The target is a PIN family toxin component of a toxin-antitoxin system from Myxococcota.

Target sequence: MLVVLDTSVLVAAWRSRLGASFELIRLLRAGRFEIAVSVPLVVEYESALLRNMSPGQRPSHVTAFVDYLCRVAHKQDVFFLWRPVLNDPNDDMVVELAMASRASAIITHNLRDFVPAAGLGVRVLAPAQFLLHLQGR

Starting nanobody, numbered sequentially like the target: EVQLQESGGGLVQAGGSLRLSCAASGRTSDILIMGWFRQAPGKEREFVAEIIVSTGTAYYADSVKGRFTISRDNAKNTVYLQMNSLKPEDTAVYYCAATGLLGQTFDYWGQGTQVTVSS

A model of the two together, with the target as the first chain:
């Protein structure tokens, strides 16, 4: 199953080992699902994780994780919409990637930001909803 | 879970060299970064060096740049710290460390190995 992870999922996993987002990264490493990325999305991932570092973390820690994601992900070229669909251009690139890669879903903590994606036929799940799906629920 | 085992510590004269080894076992495929830390008596544990497993890119504390080299044997899941031009202030217990799943923190630690540099 191929999905697109919104940046909110990575930030949540980075900040807490106790949530569904962290568990999803563990299942990604176990080969239980696949992810798609684009160049703009990888740039946003790195930028967001750098902004969310705690004391004692270094930029090299972010680089190592982003490099891992790039190694395992399906790398998708995207067609950019010239008109915005969502309120945030960063969210538009997630929807564009999901459509171009034919991903089964977008996974995000920000379900409300992706409400318009339903009009484009793009399935949107919270991390906890996707985790239940992977567990056969 | 990851287990780390250090070796190679000992007593050395100032200006001498030592090479530390750290063997990783268990779920080693999850490790993104391995590194070395040290703790002198009465001081906080401090960063020494780290290496990104996938690229071999190394980072060093300013106090050891140009004297210490971190390297990795990918086939053996082993990290080395070559310590040259040793000074008495390098005297410490040296700990091998490895990151957890996302690389955000060092979650796994070895038992430590004593390095003593006599003047």

All structures and binding changes here are computed predictions, and none has been confirmed by measurement.

## Mutant 1: D30E

The binder's D30, in CDR1, only grazes the target's R29. Say we introduce D30E: gain, loss, or no real change in binding?

Prediction: No real change. E30 makes a backbone hydrogen bond with R29, but lengthening the acid seems to add little. The starting design remains the template, the best design so far.

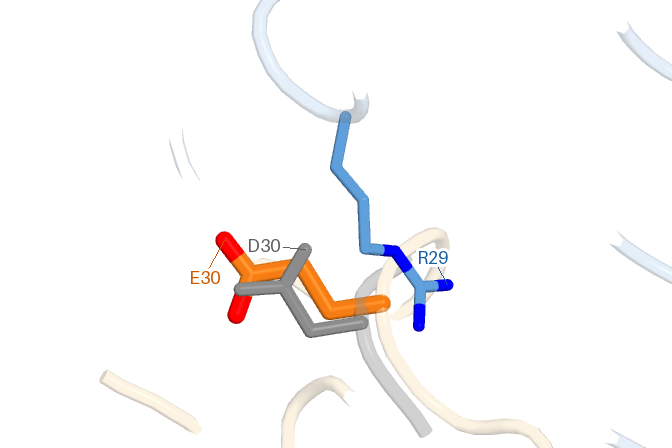
D30E beside the target's R29, with the old side chain gray, the new one orange and target residues blue. Dashes in these pictures mark polar contacts in a single prediction; the text counts only contacts that most of the models share.

## Mutant 2: I33L and T99F

I33 in CDR1 rests on the target's H61 and A64, while T99 in CDR3 has no lasting contact. Do I33L and T99F together help or harm binding?

Prediction: They help. L33 adds the target's S60 to those contacts, and F99 lies against W14 and H61. The new ring plausibly buries more surface, though neither mutation is tested alone. This mutant becomes the template.

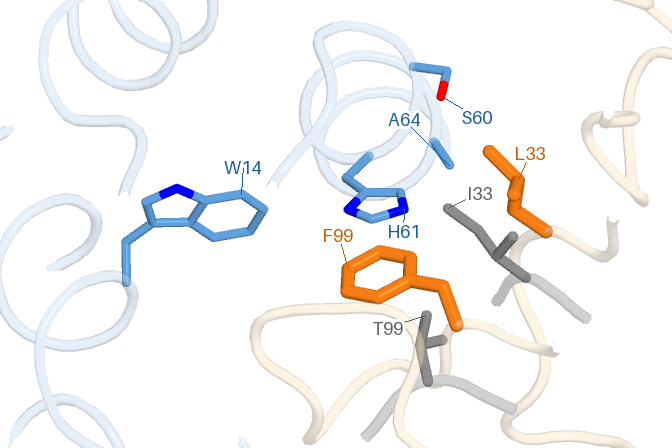
I33L and T99F with the target's W14, S60, H61 and A64.

## Mutant 3: S54D, F99N, L101Y and L102T

S54 in CDR2 hydrogen-bonds to the target's D67 and touches R71. In CDR3, F99 meets W14 and H61, L101 meets I25, R29, F65 and Y68, and L102 meets F22, I25 and R26. How would you describe the impact of S54D, F99N, L101Y and L102T?

Prediction: Strongly negative, most likely. D54 forms a salt bridge with R71, but N99 loses both partners, Y101 shifts from F65 and Y68 toward F22 and R26, and T102 lets go of R26. Lost hydrophobic packing probably outweighs the new charge pair. The template stays.

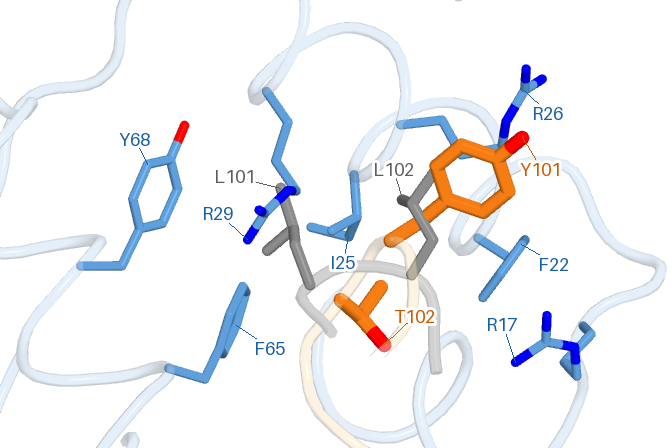
L101Y and L102T among the target's F22, I25, R26, R29, F65 and Y68.

## Mutant 4: L102T

The binder's L102 sits against the target's F22, I25 and R26. Suppose we make L102T by itself: does binding rise, fall or hold?

Prediction: It falls. T102 only brushes the target's R17 and F22, and the binder's S54 loses its hydrogen bond to D67. In this version of the loop, a short polar side chain apparently leaves the hydrophobic patch poorly covered. L102 is kept.

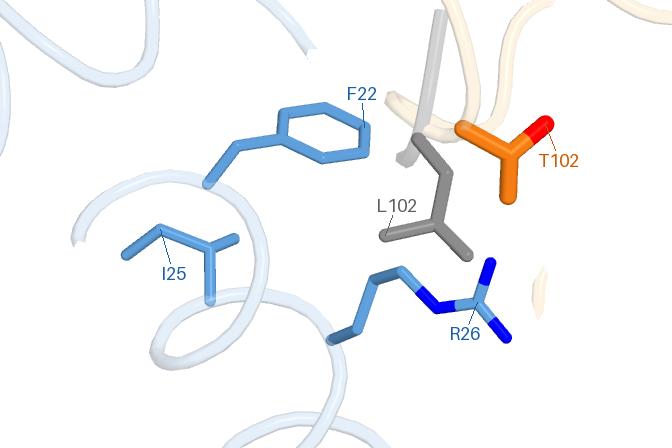
L102T near the target's F22, I25 and R26.

## Mutant 5: D30E and L33F

In the template, D30 forms a salt bridge with the target's R29, and L33 lies on S60, H61 and A64. Plainly, do D30E and L33F help or harm?

Prediction: They do great harm. No reliable bound arrangement emerges, so there are no contacts to read. D30E was tolerated in the starting design, which casts suspicion on a phenylalanine too bulky for position 33, but that is an inference. Neither is kept.

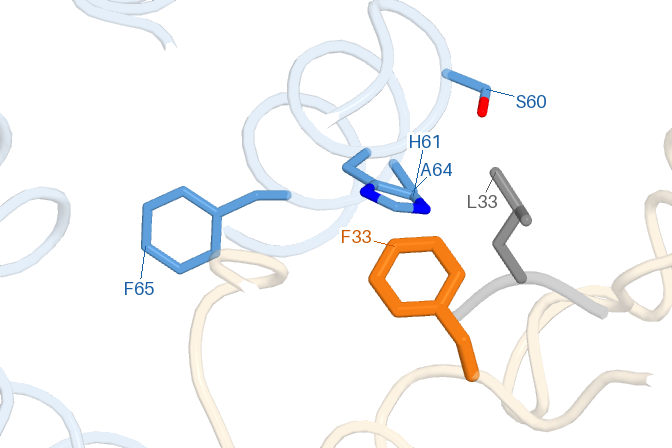
L33F with the target's S60, H61, A64 and F65.

## Mutant 6: F106Y

F106 in CDR3 leans on the target's H61. What impact does F106Y have on binding?

Prediction: Positive, most likely. Y106 still leans on H61, and its hydroxyl finds no new hydrogen bond to the target. The binder even loses contacts, including that of L33 with A64, so the contacts do not explain the gain. Y106 joins the template.

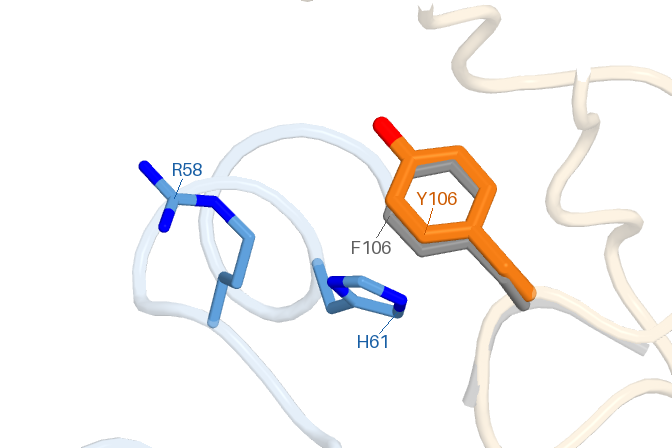
F106Y beside the target's R58 and H61.

## Mutant 7: Q104L

Q104 in CDR3 makes a backbone hydrogen bond with the target's Q57. Say we put in Q104L: gain, loss, or no real change?

Prediction: No real change. L104 settles against the target's aromatic W14, F22 and F65, a natural home for leucine. However, the Q57 bond goes, the binder's F99 leaves W14, and L102 loses a backbone bond with R17. These trades may cancel out. The template is unchanged.

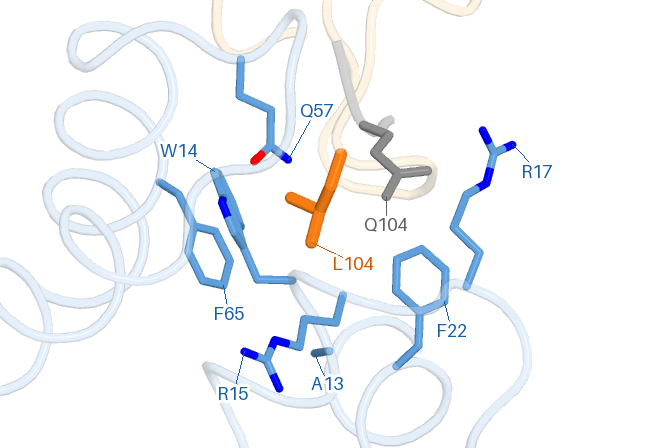
Q104L with target residues including W14, F22, Q57 and F65.

## Mutant 8: G100T, L101V, L102T and Q104L

In CDR3, G100 has no stable contact, and L101 touches the target's I25, R29, F65 and Y68. L102 touches F22 and R26 and has a backbone bond with R17, while Q104 has one with Q57. Do G100T, L101V, L102T and Q104L help or harm?

Prediction: They help. L104 covers A13, W14, F22 and F65, and V101 retains R29, F65 and Y68. T102 touches R29 and makes a backbone hydrogen bond with R26, while T100 stays out of steady contact.

Separately, L102T was predicted to hurt and Q104L to do little. Perhaps L104 takes over the hydrophobic patch, freeing position 102 to be small and polar, though no one mutation can claim the gain. All four enter the template.

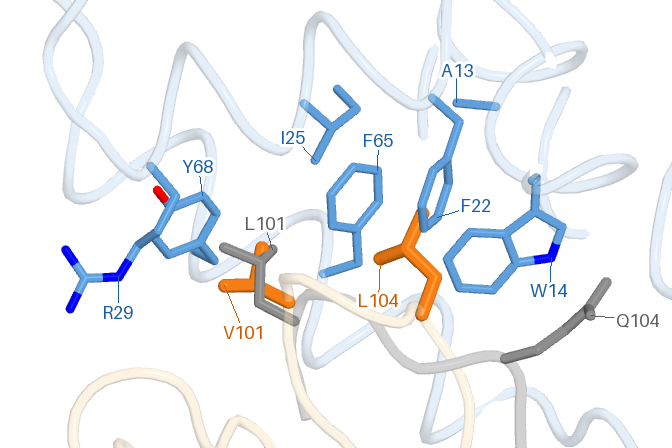
L101V and Q104L with the target's A13, W14, F22, I25, R29, F65 and Y68.

## Mutant 9: G103D

G103 in CDR3 skims the target's R17 and F22. How would you rate the effect of G103D?

Prediction: Negligible, most likely. D103 forms salt bridges with R17 and R26, while the binder's L104 loses A13. Charged groups must shed water to pair, which may consume the benefit. G103 stays.

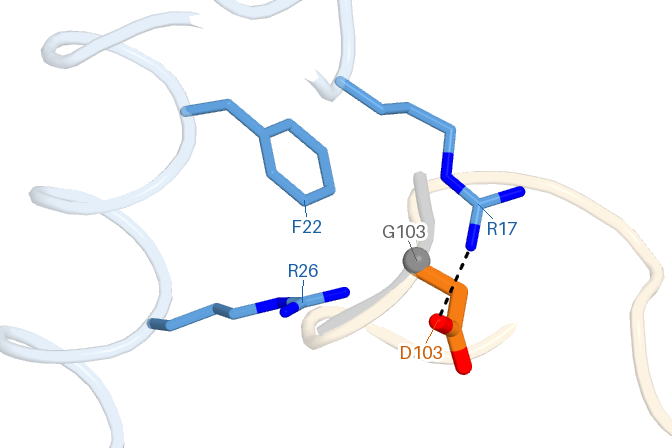
G103D near the target's R17, F22 and R26.

## Mutant 10: S29E

The binder's S29, in CDR1, hydrogen-bonds to the target's R29. With S29E, is there a gain, a loss, or little change?

Prediction: Little change. The hydrogen bond becomes a salt bridge. The binder's D30 already pairs with that arginine, so a second acid may have little to offer. The template keeps S29.

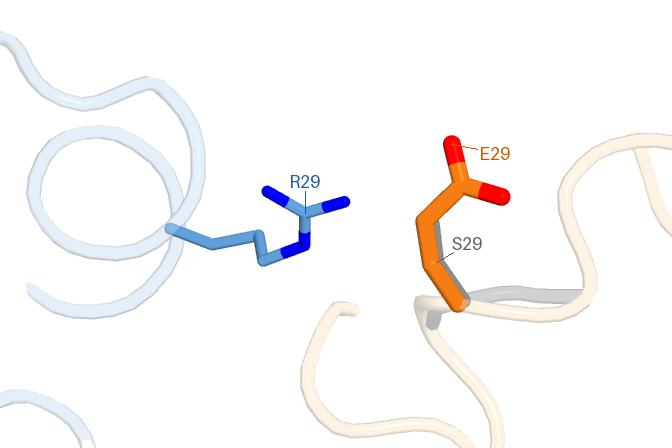
The binder's S29E beside the target's R29.

## Mutant 11: S54Q, F99S, L104T and T105D

S54 hydrogen-bonds to the target's D67, F99 rests on H61, L104 covers A13, W14, F22 and F65, and T105 grazes R17. Do S54Q, F99S, L104T and T105D help or harm binding?

Prediction: They harm it badly. Q54 touches R71 instead of bonding to D67, and S99 and D105 make only glancing contacts. T104 hydrogen-bonds to Q57 but keeps only W14 of its hydrophobic partners. Making two nonpolar side chains small and polar is a likely cause, though the four effects cannot be separated. None is kept.

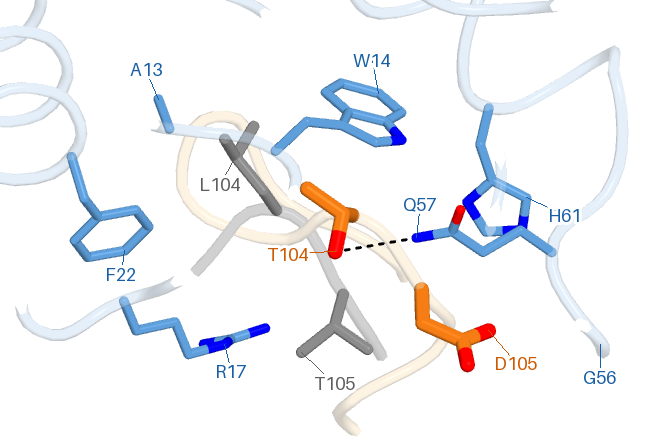
L104T and T105D with target residues including W14, R17, F22, G56, Q57 and H61.

## Mutant 12: S29Y and Y59H

The binder's S29 hydrogen-bonds to the target's R29, and Y59 in CDR2 touches S60. What is the impact of S29Y and Y59H?

Prediction: Negligible, most likely. Y29 lies against the arginine, and H59 preserves the S60 contact. Both positions keep their partners, which may be why little changes. The template stands.

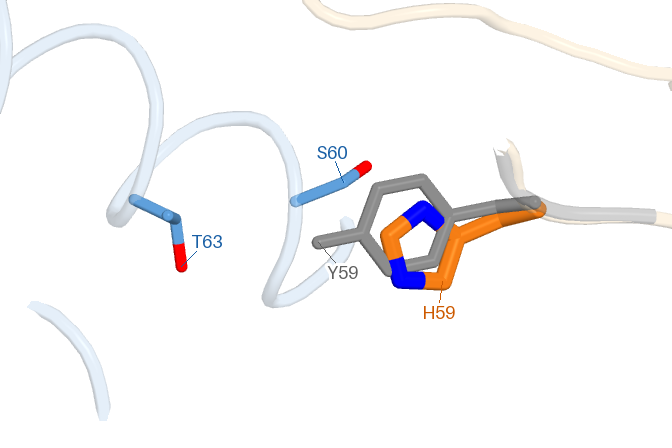
Y59H near the target's S60 and T63.

## Mutant 13: L32Y, L33F, Y59R and Y106T

L32 in CDR1 nestles against the target's A64, F65 and Y68, and L33 against S60, H61 and A64. Y59 touches S60, and Y106 touches H61. Say we make L32Y, L33F, Y59R and Y106T: gain, loss, or neither?

Prediction: A large loss. The model cannot place the binder with confidence. Two larger rings may crowd CDR1 against the target's helix, and L33F was also present the last time this happened. Any of the four could contribute, and all are dropped.

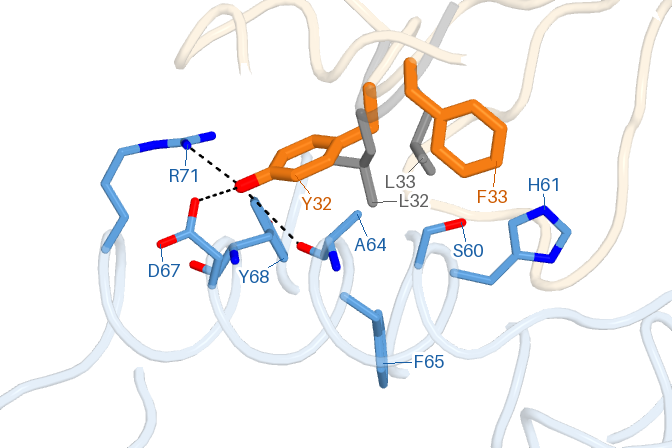
L32Y and L33F with target residues including S60, H61, A64, F65 and Y68.

## Mutant 14: L32G and Y59R

L32 contacts the target's A64, F65 and Y68, and Y59 contacts S60. Are L32G and Y59R a help or a harm?

Prediction: A serious harm. G32, with no side chain, scarcely reaches A64, and R59 brings a positive charge up against the target's R58. Lost packing and charge repulsion are both plausible causes. The template is retained.

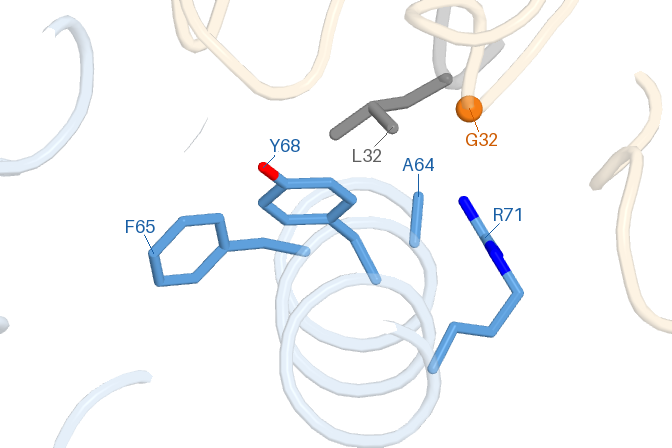
L32G with the target's A64, F65, Y68 and R71.

## Mutant 15: L104V

The binder's L104 fits against the target's A13, W14, F22 and F65. How does L104V affect binding?

Prediction: Negatively, most likely. V104 leaves all four for R17 and Q57, and the binder's V101 loses F65. Valine is hydrophobic but seems too short to reach into the aromatic cluster. L104 stays.

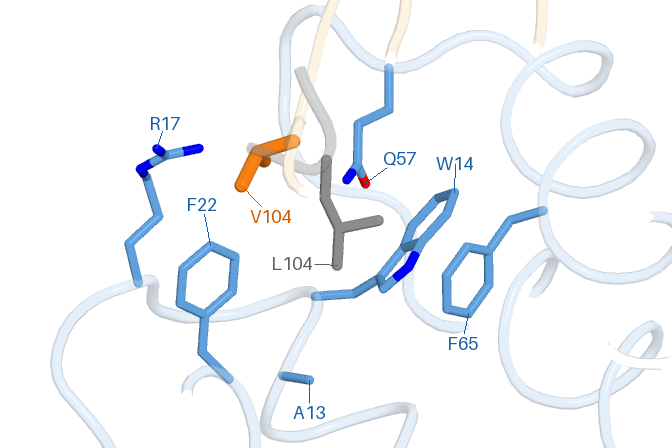
L104V with the target's A13, W14, R17, F22, Q57 and F65.

## What the target favors

The best design is mutant 8, which carries I33L, T99F, G100T, L101V, L102T, Q104L and F106Y. It is predicted to bind far better than the starting nanobody, with a confidently modelled interface.

Final sequence: EVQLQESGGGLVQAGGSLRLSCAASGRTSDILLMGWFRQAPGKEREFVAEIIVSTGTAYYADSVKGRFTISRDNAKNTVYLQMNSLKPEDTAVYYCAAFTVTGLTYDYWGQGTQVTVSS

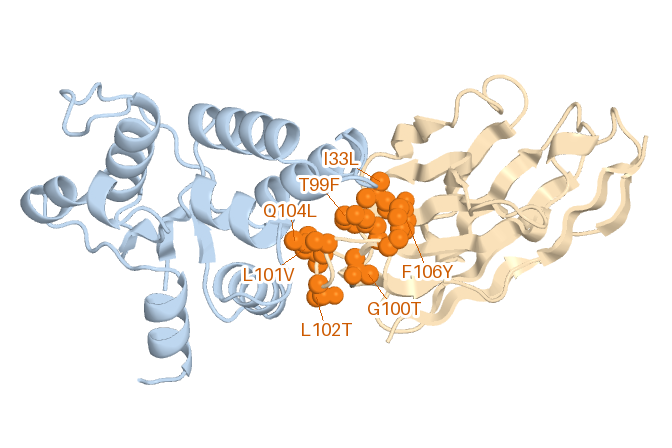
The final complex, with the target pale blue, the binder pale orange and side chains that differ from the start as orange spheres.

The predictions favor well-fitted nonpolar side chains on the target's helices. The binder's L104 reaches A13, W14, F22 and F65, while V101 and L32 share F65 and Y68. Around the target's H61, the favored set is L33, F99 and Y106, with tyrosine preferred over phenylalanine at 106. Threonine at 102 is favored only as part of the remodelled loop containing L104.

Polar contacts complete the modelled interface: the binder's D30 pairs with R29, E50 with R58 and D107 with R17, and S54 hydrogen-bonds to D67. Further salt bridges from binder positions 29 or 103 bring no predicted gain.

The predictions argue against shortening L104, or shrinking L102 on its own. On weaker evidence, from combined mutations, they also disfavor aromatic bulk at 32 and 33, glycine at 32, small polar residues at 99, and arginine at 59 beside the target's R58.